# Mutating a minibinder against a Prevotella zinc beta ribbon protein

A glycine, with no side chain of its own, lies among bulkier helical residues at this binding site. The target is a recombinase zinc beta ribbon domain-containing protein from Prevotella, possibly just one domain of it, and the binder has 66 residues.

Target: MELIEETNPIARKDYICDLCGRIISKGQRYRRQFIRDDSSEVWSFKGHEECCELTSIIDFSDYYEGVDCDAFEESIINYVQEYHQGAEDIIKVALQNRNYYGLVKMILAELKEKGIKHIKLIG

Starting binder: NMKLLMESEEVKLYEFEADGKSYFLWIMKEIVDGEDAITFTLINAEDYRQVAYIVLWPDGRVRITQ

In silico complex, binder last:
């Protein structure tokens, strides 16, 4: 996988975040990447800035082909289970209402408050 | 009486009871239709289904979806 280009434009319409699955709303700044795979196909990635920031803090070294939505979801679940009482309700609420983006914002705030720039989550 | 489950500066998640029923409430600052807004998502805690989604813009416009 080769990163061709990375930009942070303002969304001109609604998109779907490739990490959390929630809408990137028109008017929202987001991360866009163009990636060339080993077969020379060019792929586009779109993600919330917050979702992408969280991927830079959580250790995904065991995911040799990159971070997809399933790996991202697993990491969020593992964080809440490790650090929060009542984790089952928090996770179910986010799952059923497709609001992992809300969880990402809250997780980022907690990590930043604690000064954590890298974390390995154990599932 | 509302129990805060998790928060940030832009997102709060609460649990509360009203009339013998439990609910979850998301309160979020987010962009809706290209503008800054505050959103409220009310969820029935028994089945985790959305009861209402409310968008409030600074100019007083409101959108309600059930």

All structures and binding effects here come from computer models, not measurements. Each step mutates the running best, initially the starting binder, and is compared with it. Mutated residues belong to the binder, and the residues they touch belong to the target.

## Step 1: p.Trp26Leu

Problem: Trp26, on strand 3, rests against target Val93, Ala94, Asn99, Gly102, Leu103 and Met106. What happens to binding with leucine here?

Solution: It likely falls steeply. The model cannot place the variant reliably. Leucine is probably too small to cover the surface around Gly102.

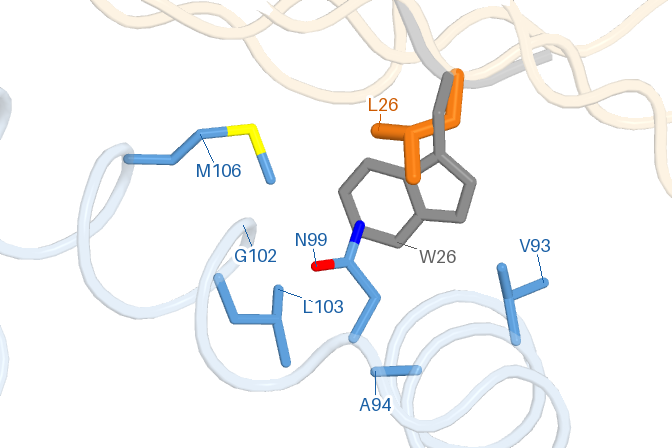
p.Trp26Leu overlaid on the earlier pose near Val93, Gly102 and Leu103, with the old side chain gray, the new orange and target residues blue. Only one of the repeated predictions is pictured each time, with dashes for its possible hydrogen bonds; a bond that most other predictions lack is treated as absent in the text.

## Step 2: p.Ile31Tyr

Problem: Ile31 touches target loop residues Ser25 and Gln28, with a backbone hydrogen bond to Ser25. Before we order the tyrosine variant, does it hurt binding?

Solution: No, it is predicted to help, and becomes the running best. Tyr31 lies against Gly27, whose exposed backbone may suit a flat ring. Binder Tyr48 also gains packing against Asp89.

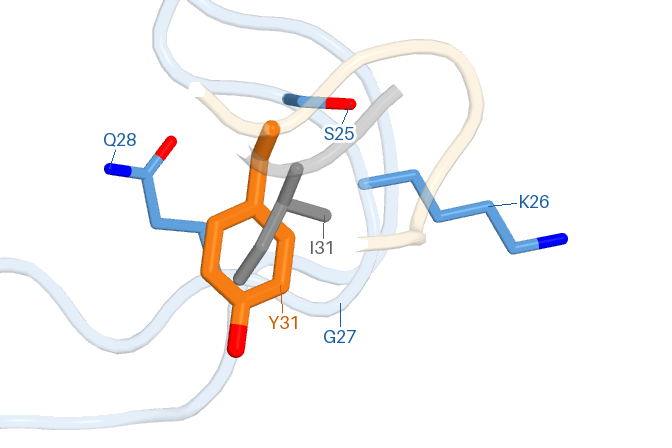
p.Ile31Tyr beside target Ser25, Gly27 and Gln28.

## Step 3: p.Trp26Tyr

Problem: Trp26 covers target Val93, Ala94, Asn99, Gly102 and Leu103. Should we expect tyrosine to boost binding?

Solution: No, expect a decline. Tyr26 keeps only Gly102. It fares less badly than leucine, suggesting that an aromatic ring helps but tryptophan's breadth matters too.

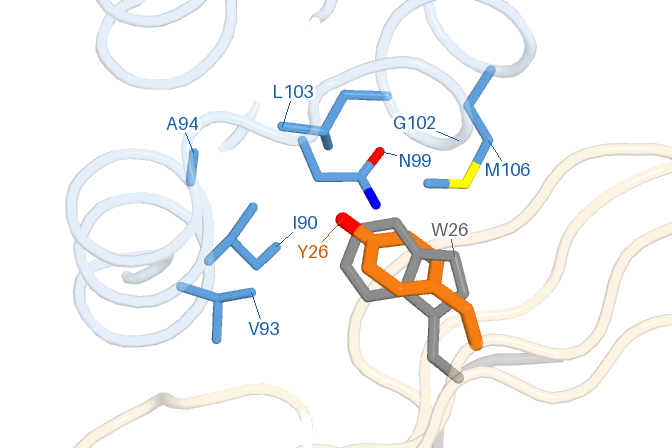
p.Trp26Tyr with target Val93, Gly102 and Leu103.

## Step 4: p.Leu13Gly

Problem: Leu13, on strand 2, touches target Ile90. Does binding survive glycine intact?

Solution: No, it is predicted to weaken sharply, and no dependable pose emerges. Glycine removes a nonpolar contact and may also destabilize the strand.

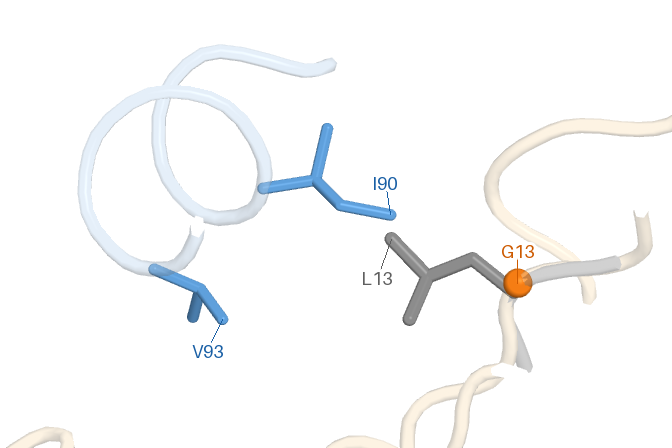
p.Leu13Gly near target Ile90 and Val93.

## Step 5: p.Ile43Thr

Problem: Ile43, on strand 4, leans on target Asn97. Say what threonine does to the interaction.

Solution: It loosens the modelled interaction greatly. Thr43 hydrogen-bonds to Asn97, but binder Leu13 loses Ile90 and Phe24 loses Asp89. The polar bond apparently cannot replace isoleucine's nonpolar bulk.

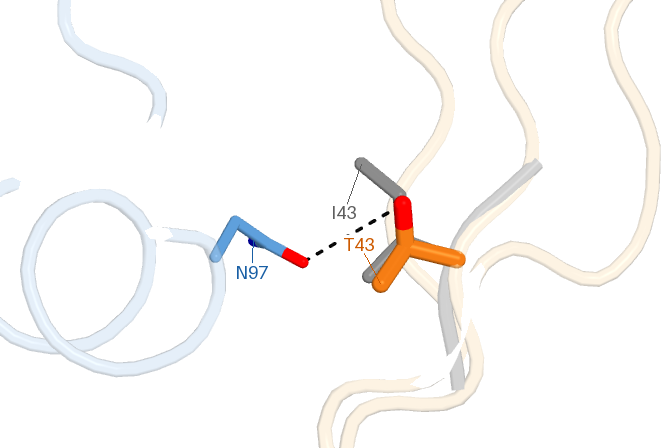
p.Ile43Thr at target Asn97, with the old binder overlaid on the new pose.

## Step 6: p.Phe24Leu

Problem: Phe24, on strand 3, meets target Asp89 and Val93. What happens to binding with leucine?

Solution: It likely drops a long way. Leu24 reaches only Val93, and binder Trp26 loses Ala94. The ring may both cover the helix and support nearby packing.

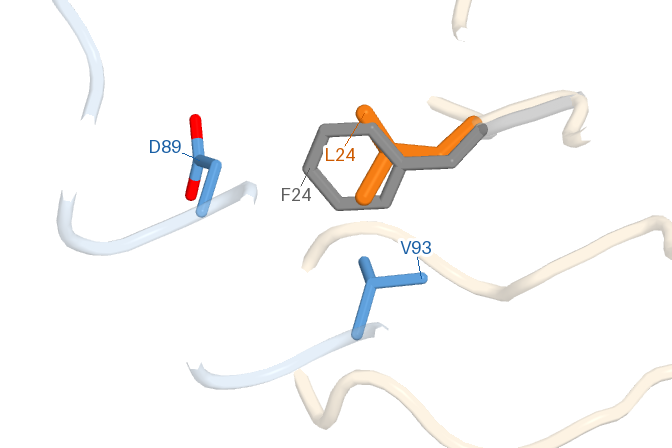
p.Phe24Leu with target Asp89 and Val93.

## Step 7: p.Arg49His

Problem: Arg49, on strand 5, has no consistent target partner. Would histidine hurt binding?

Solution: Yes, predicted binding suffers. His49 only grazes Gln96. The contacts offer no explanation, though losing positive charge could matter.

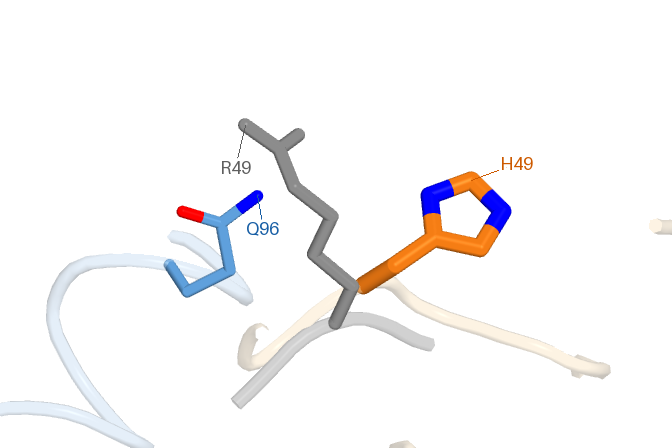
p.Arg49His near target Gln96.

## Step 8: p.Tyr48Arg

Problem: Tyr48, on strand 5, hydrogen-bonds to target Asp89 and lies along Asp89, Lys92, Val93 and Gln96. Should we expect a boost from arginine?

Solution: No, expect a severe decline. Arg48 touches only Gln96 and forms no salt bridge with Asp89. Tyrosine's rigid ring probably both covers the helix and aims its hydroxyl.

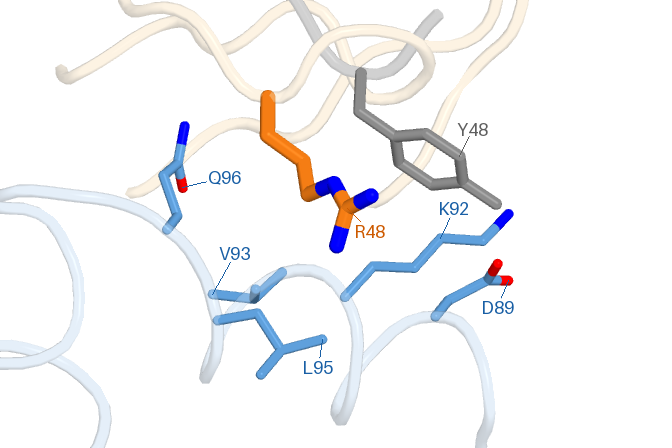
p.Tyr48Arg with target Asp89, Lys92, Val93 and Gln96.

## Step 9: p.Ser8Ala

Problem: Ser8, on strand 1, touches target Met106. Does binding come through a change to alanine intact?

Solution: No, it weakens greatly in the model. Ala8 still touches Met106, so that contact does not explain the loss. Serine's hydroxyl may help shape the binder locally.

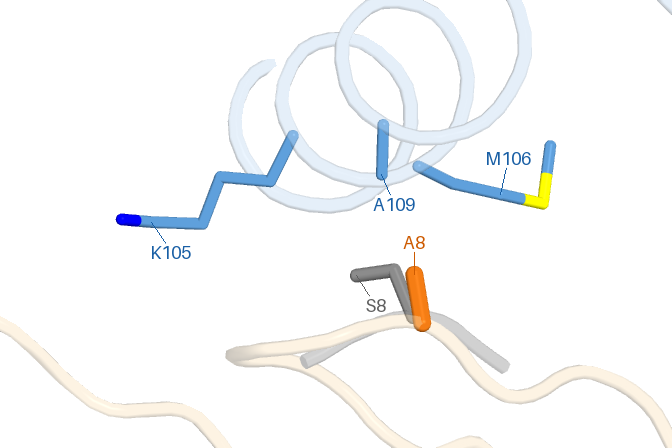
p.Ser8Ala near target Lys105, Met106 and Ala109.

## Step 10: p.Glu15Arg

Problem: Glu15, on strand 2, sits close to target Asp89, which is also negative. Say what arginine does to the interaction.

Solution: It tightens the predicted interaction greatly and joins the running best. Arg15 forms a salt bridge with Asp89, and turning repulsion into attraction is the likely cause. Binder Tyr48 also gains a backbone hydrogen bond to Asn97, and Arg49 reaches Gln96.

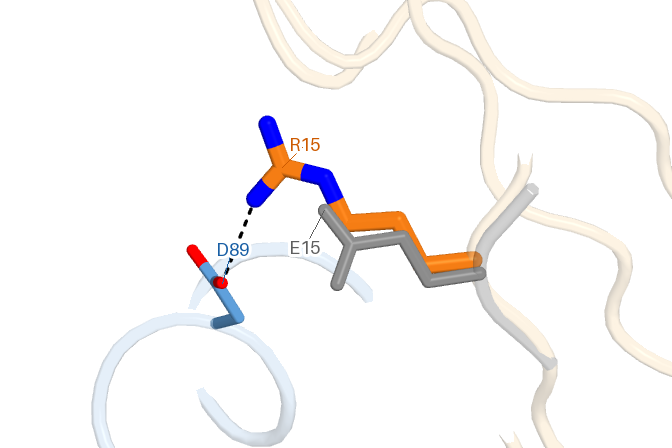
p.Glu15Arg with target Asp89.

## Step 11: p.Ser8Phe

Problem: Ser8 still touches target Met106. What happens to binding with phenylalanine?

Solution: It likely goes far down. Phe8 meets Ala109 and Glu110 instead. Since alanine also fares badly, bulk alone is an unlikely explanation, and both lack serine's hydroxyl.

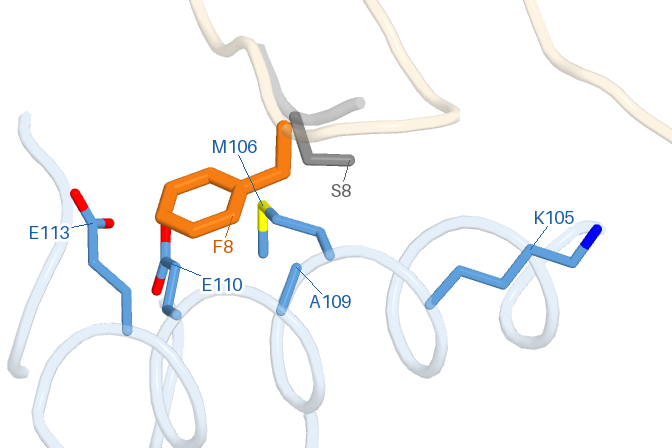
p.Ser8Phe near target Met106, Ala109 and Glu110.

## Step 12: p.Ile43Thr

Problem: With Arg15 in place, Ile43 still leans on target Asn97. Does threonine hurt binding in this setting?

Solution: Yes, predicted binding again suffers badly. Thr43 touches Val93 and hydrogen-bonds to Asn97, while binder Tyr48 loses its bond to Asn97. Different contacts are lost this time, which points to a preference for isoleucine itself.

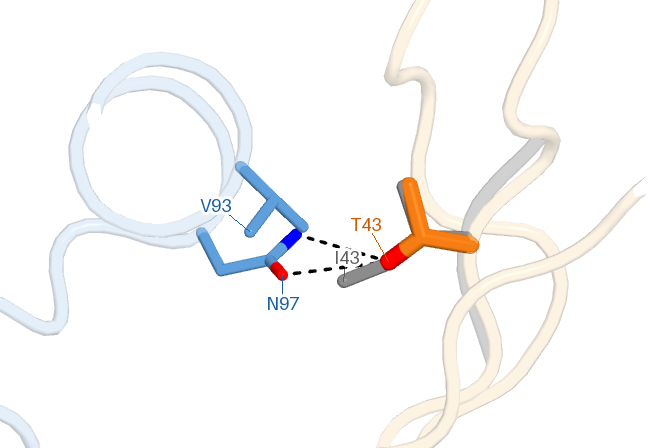
p.Ile43Thr with target Val93 and Asn97.

## Step 13: p.Asp33Tyr

Problem: Asp33, in a loop, makes a backbone hydrogen bond with target Ser25. Should we expect tyrosine to boost binding?

Solution: No, expect little change, so Asp33 stays. Tyr33 merely brushes Ser25, suggesting that this edge position contributes little.

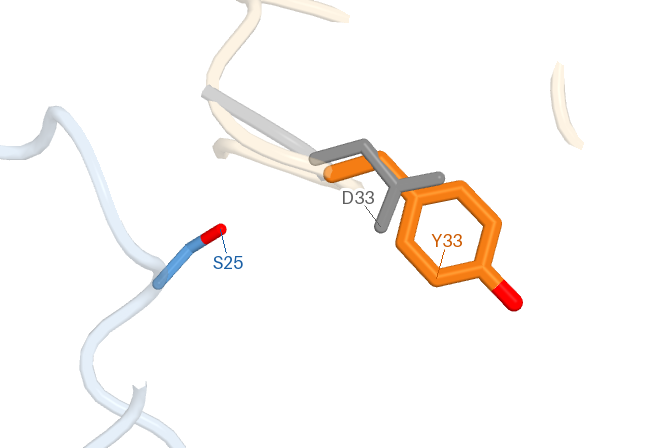
p.Asp33Tyr beside target Ser25.

## Step 14: p.Glu30Asp

Problem: Glu30, on strand 3, forms a salt bridge with target Arg22. Does binding survive aspartate intact?

Solution: No, it is predicted to weaken. The salt bridge persists, but the shorter side chain may make it with poorer geometry.

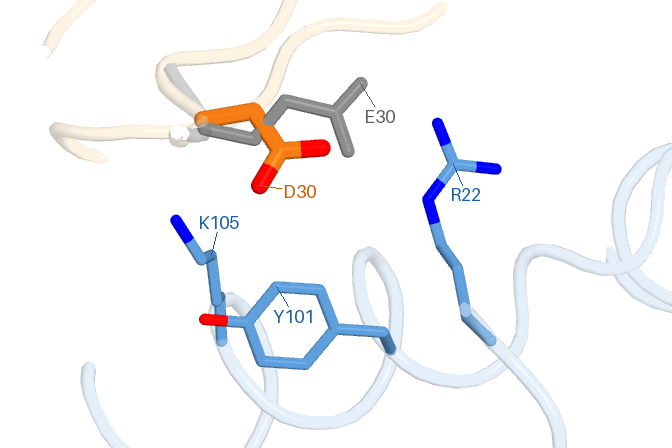
p.Glu30Asp with target Arg22, Tyr101 and Lys105.

## Step 15: p.Met28Leu

Problem: Met28, on strand 3, lies across target Tyr101, Gly102 and Lys105. Say what leucine does to the interaction.

Solution: It loosens the computed interaction. Leu28 keeps Gly102 and Lys105 but misses Tyr101, probably for lack of methionine's flexible reach.

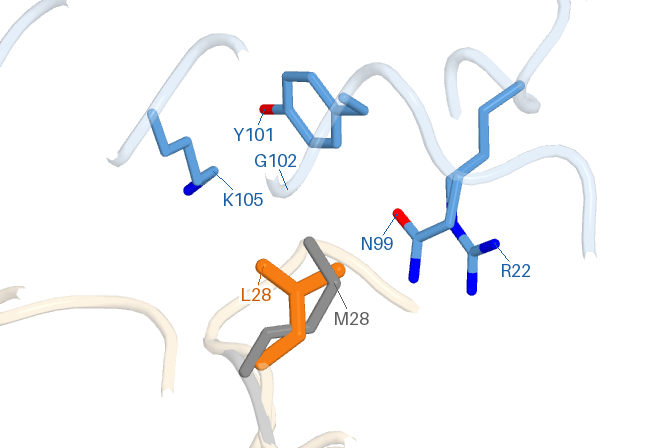
p.Met28Leu with target Tyr101, Gly102 and Lys105.

## Step 16: p.Met6Phe

Problem: Met6, on strand 1, nestles against target Ile90, Leu103 and Met106. What happens to binding with phenylalanine?

Solution: It likely goes up, and Phe6 enters the running best. The partners are unchanged, so the rigid ring may simply fill this nonpolar patch better. Binder Val11 also regains Met106.

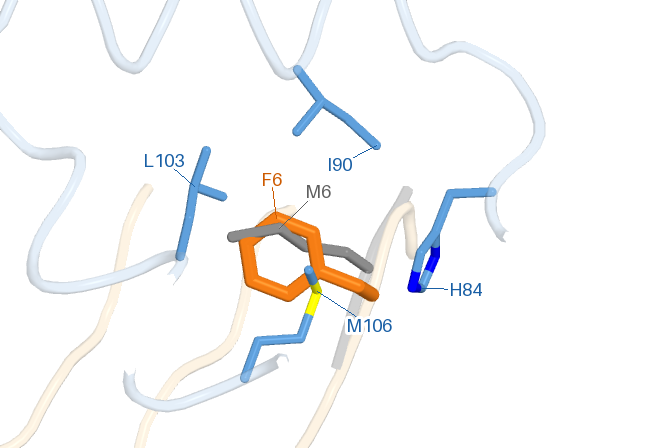
p.Met6Phe with target Ile90, Leu103 and Met106.

## Step 17: p.Tyr48Asn

Problem: Tyr48 spans target Asp89, Lys92, Val93 and Gln96, with hydrogen bonds to Asp89 and, through backbone, Asn97. Would asparagine hurt binding?

Solution: Yes, modelled binding suffers heavily. Asn48 touches Gln96 and bonds to Asn97 but loses the rest, while binder Phe6 leaves Ile90 and Leu103. As with arginine, polar groups seem no substitute for the ring.

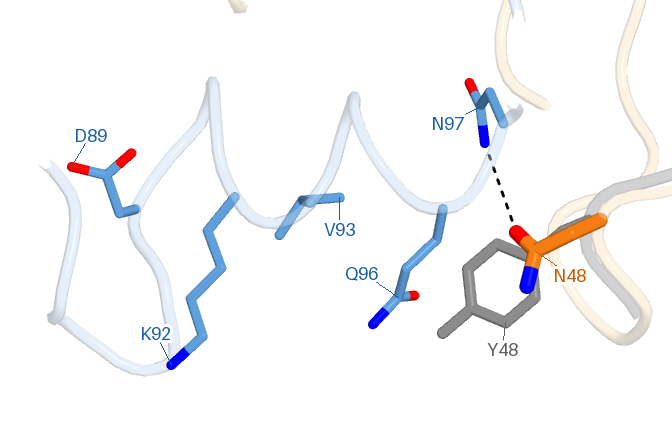
p.Tyr48Asn with target Asp89, Val93, Gln96 and Asn97.

## Step 18: p.Ser8Glu

Problem: Ser8 now only skims target Lys105, Met106 and Ala109. Should we expect a boost from glutamate?

Solution: No, expect a steep decline. Glu8 touches Ala109 and approaches the negative Glu113. Repulsion may contribute, but uncharged replacements also fare badly, so losing serine is probably the shared cause.

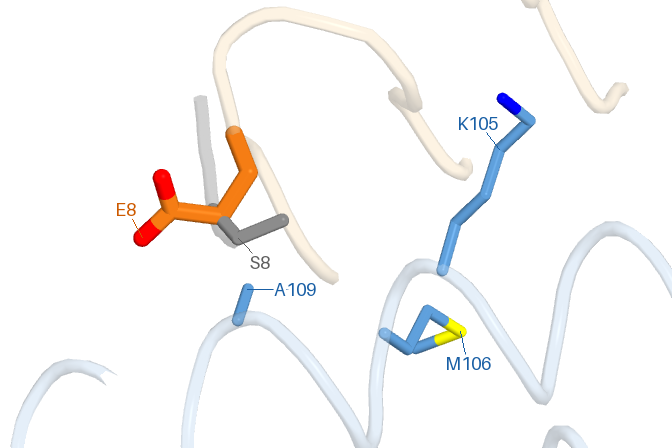
p.Ser8Glu near target Lys105, Met106 and Ala109.

## Step 19: p.Phe6Tyr

Problem: Phe6 sits against target Ile90, Leu103 and Met106. Does binding survive tyrosine intact?

Solution: No, it is predicted to weaken sharply. Tyr6 keeps those partners, but binder Leu5 loses Ile90 and Val11 loses Met106. Burying a hydroxyl among nonpolar side chains is probably costly.

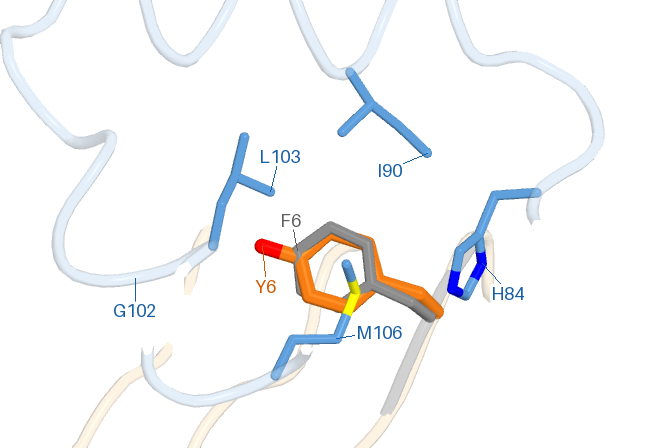
p.Phe6Tyr with target Ile90, Leu103 and Met106.

## The resulting design

The overall best is p.Met6Phe+p.Glu15Arg+p.Ile31Tyr. It is predicted to bind far better than the starting binder, and its interface is modelled with confidence.

Final binder: NMKLLFESEEVKLYRFEADGKSYFLWIMKEYVDGEDAITFTLINAEDYRQVAYIVLWPDGRVRITQ

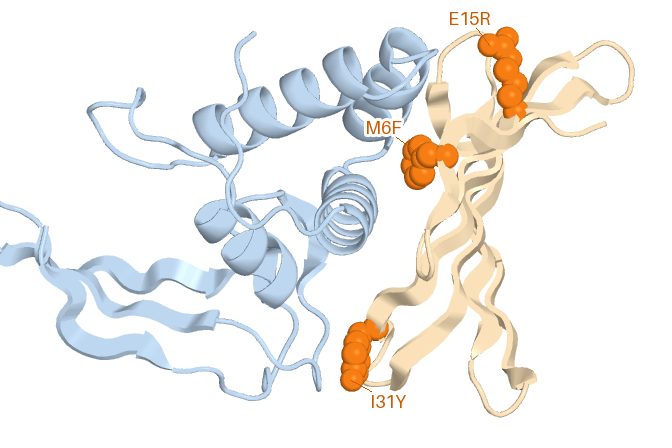
The final complex, with the target pale blue, the binder pale orange and the mutated side chains as orange spheres.

## What this target wants

The predictions favor broad packing on the target's helices: binder Trp26 over Gly102 and Val93, Phe24 and Tyr48 along Asp89 and Val93, and Phe6 against Ile90, Leu103 and Met106. Binder Leu13, Met28 and Ile43 supply nonpolar support, and Tyr31 suits the target loop at Gly27.

They also favor complementary charges, with binder Arg15 facing target Asp89 and Glu30 reaching target Arg22. Binder Ser8 and Arg49 are worth keeping despite their light contacts, while position 33 tolerates tyrosine.

The models argue against shrinking the binder's packing residues, trading a ring or nonpolar bulk for a hydrogen bond, adding a hydroxyl at position 6, or placing an acid at position 15, opposite target Asp89.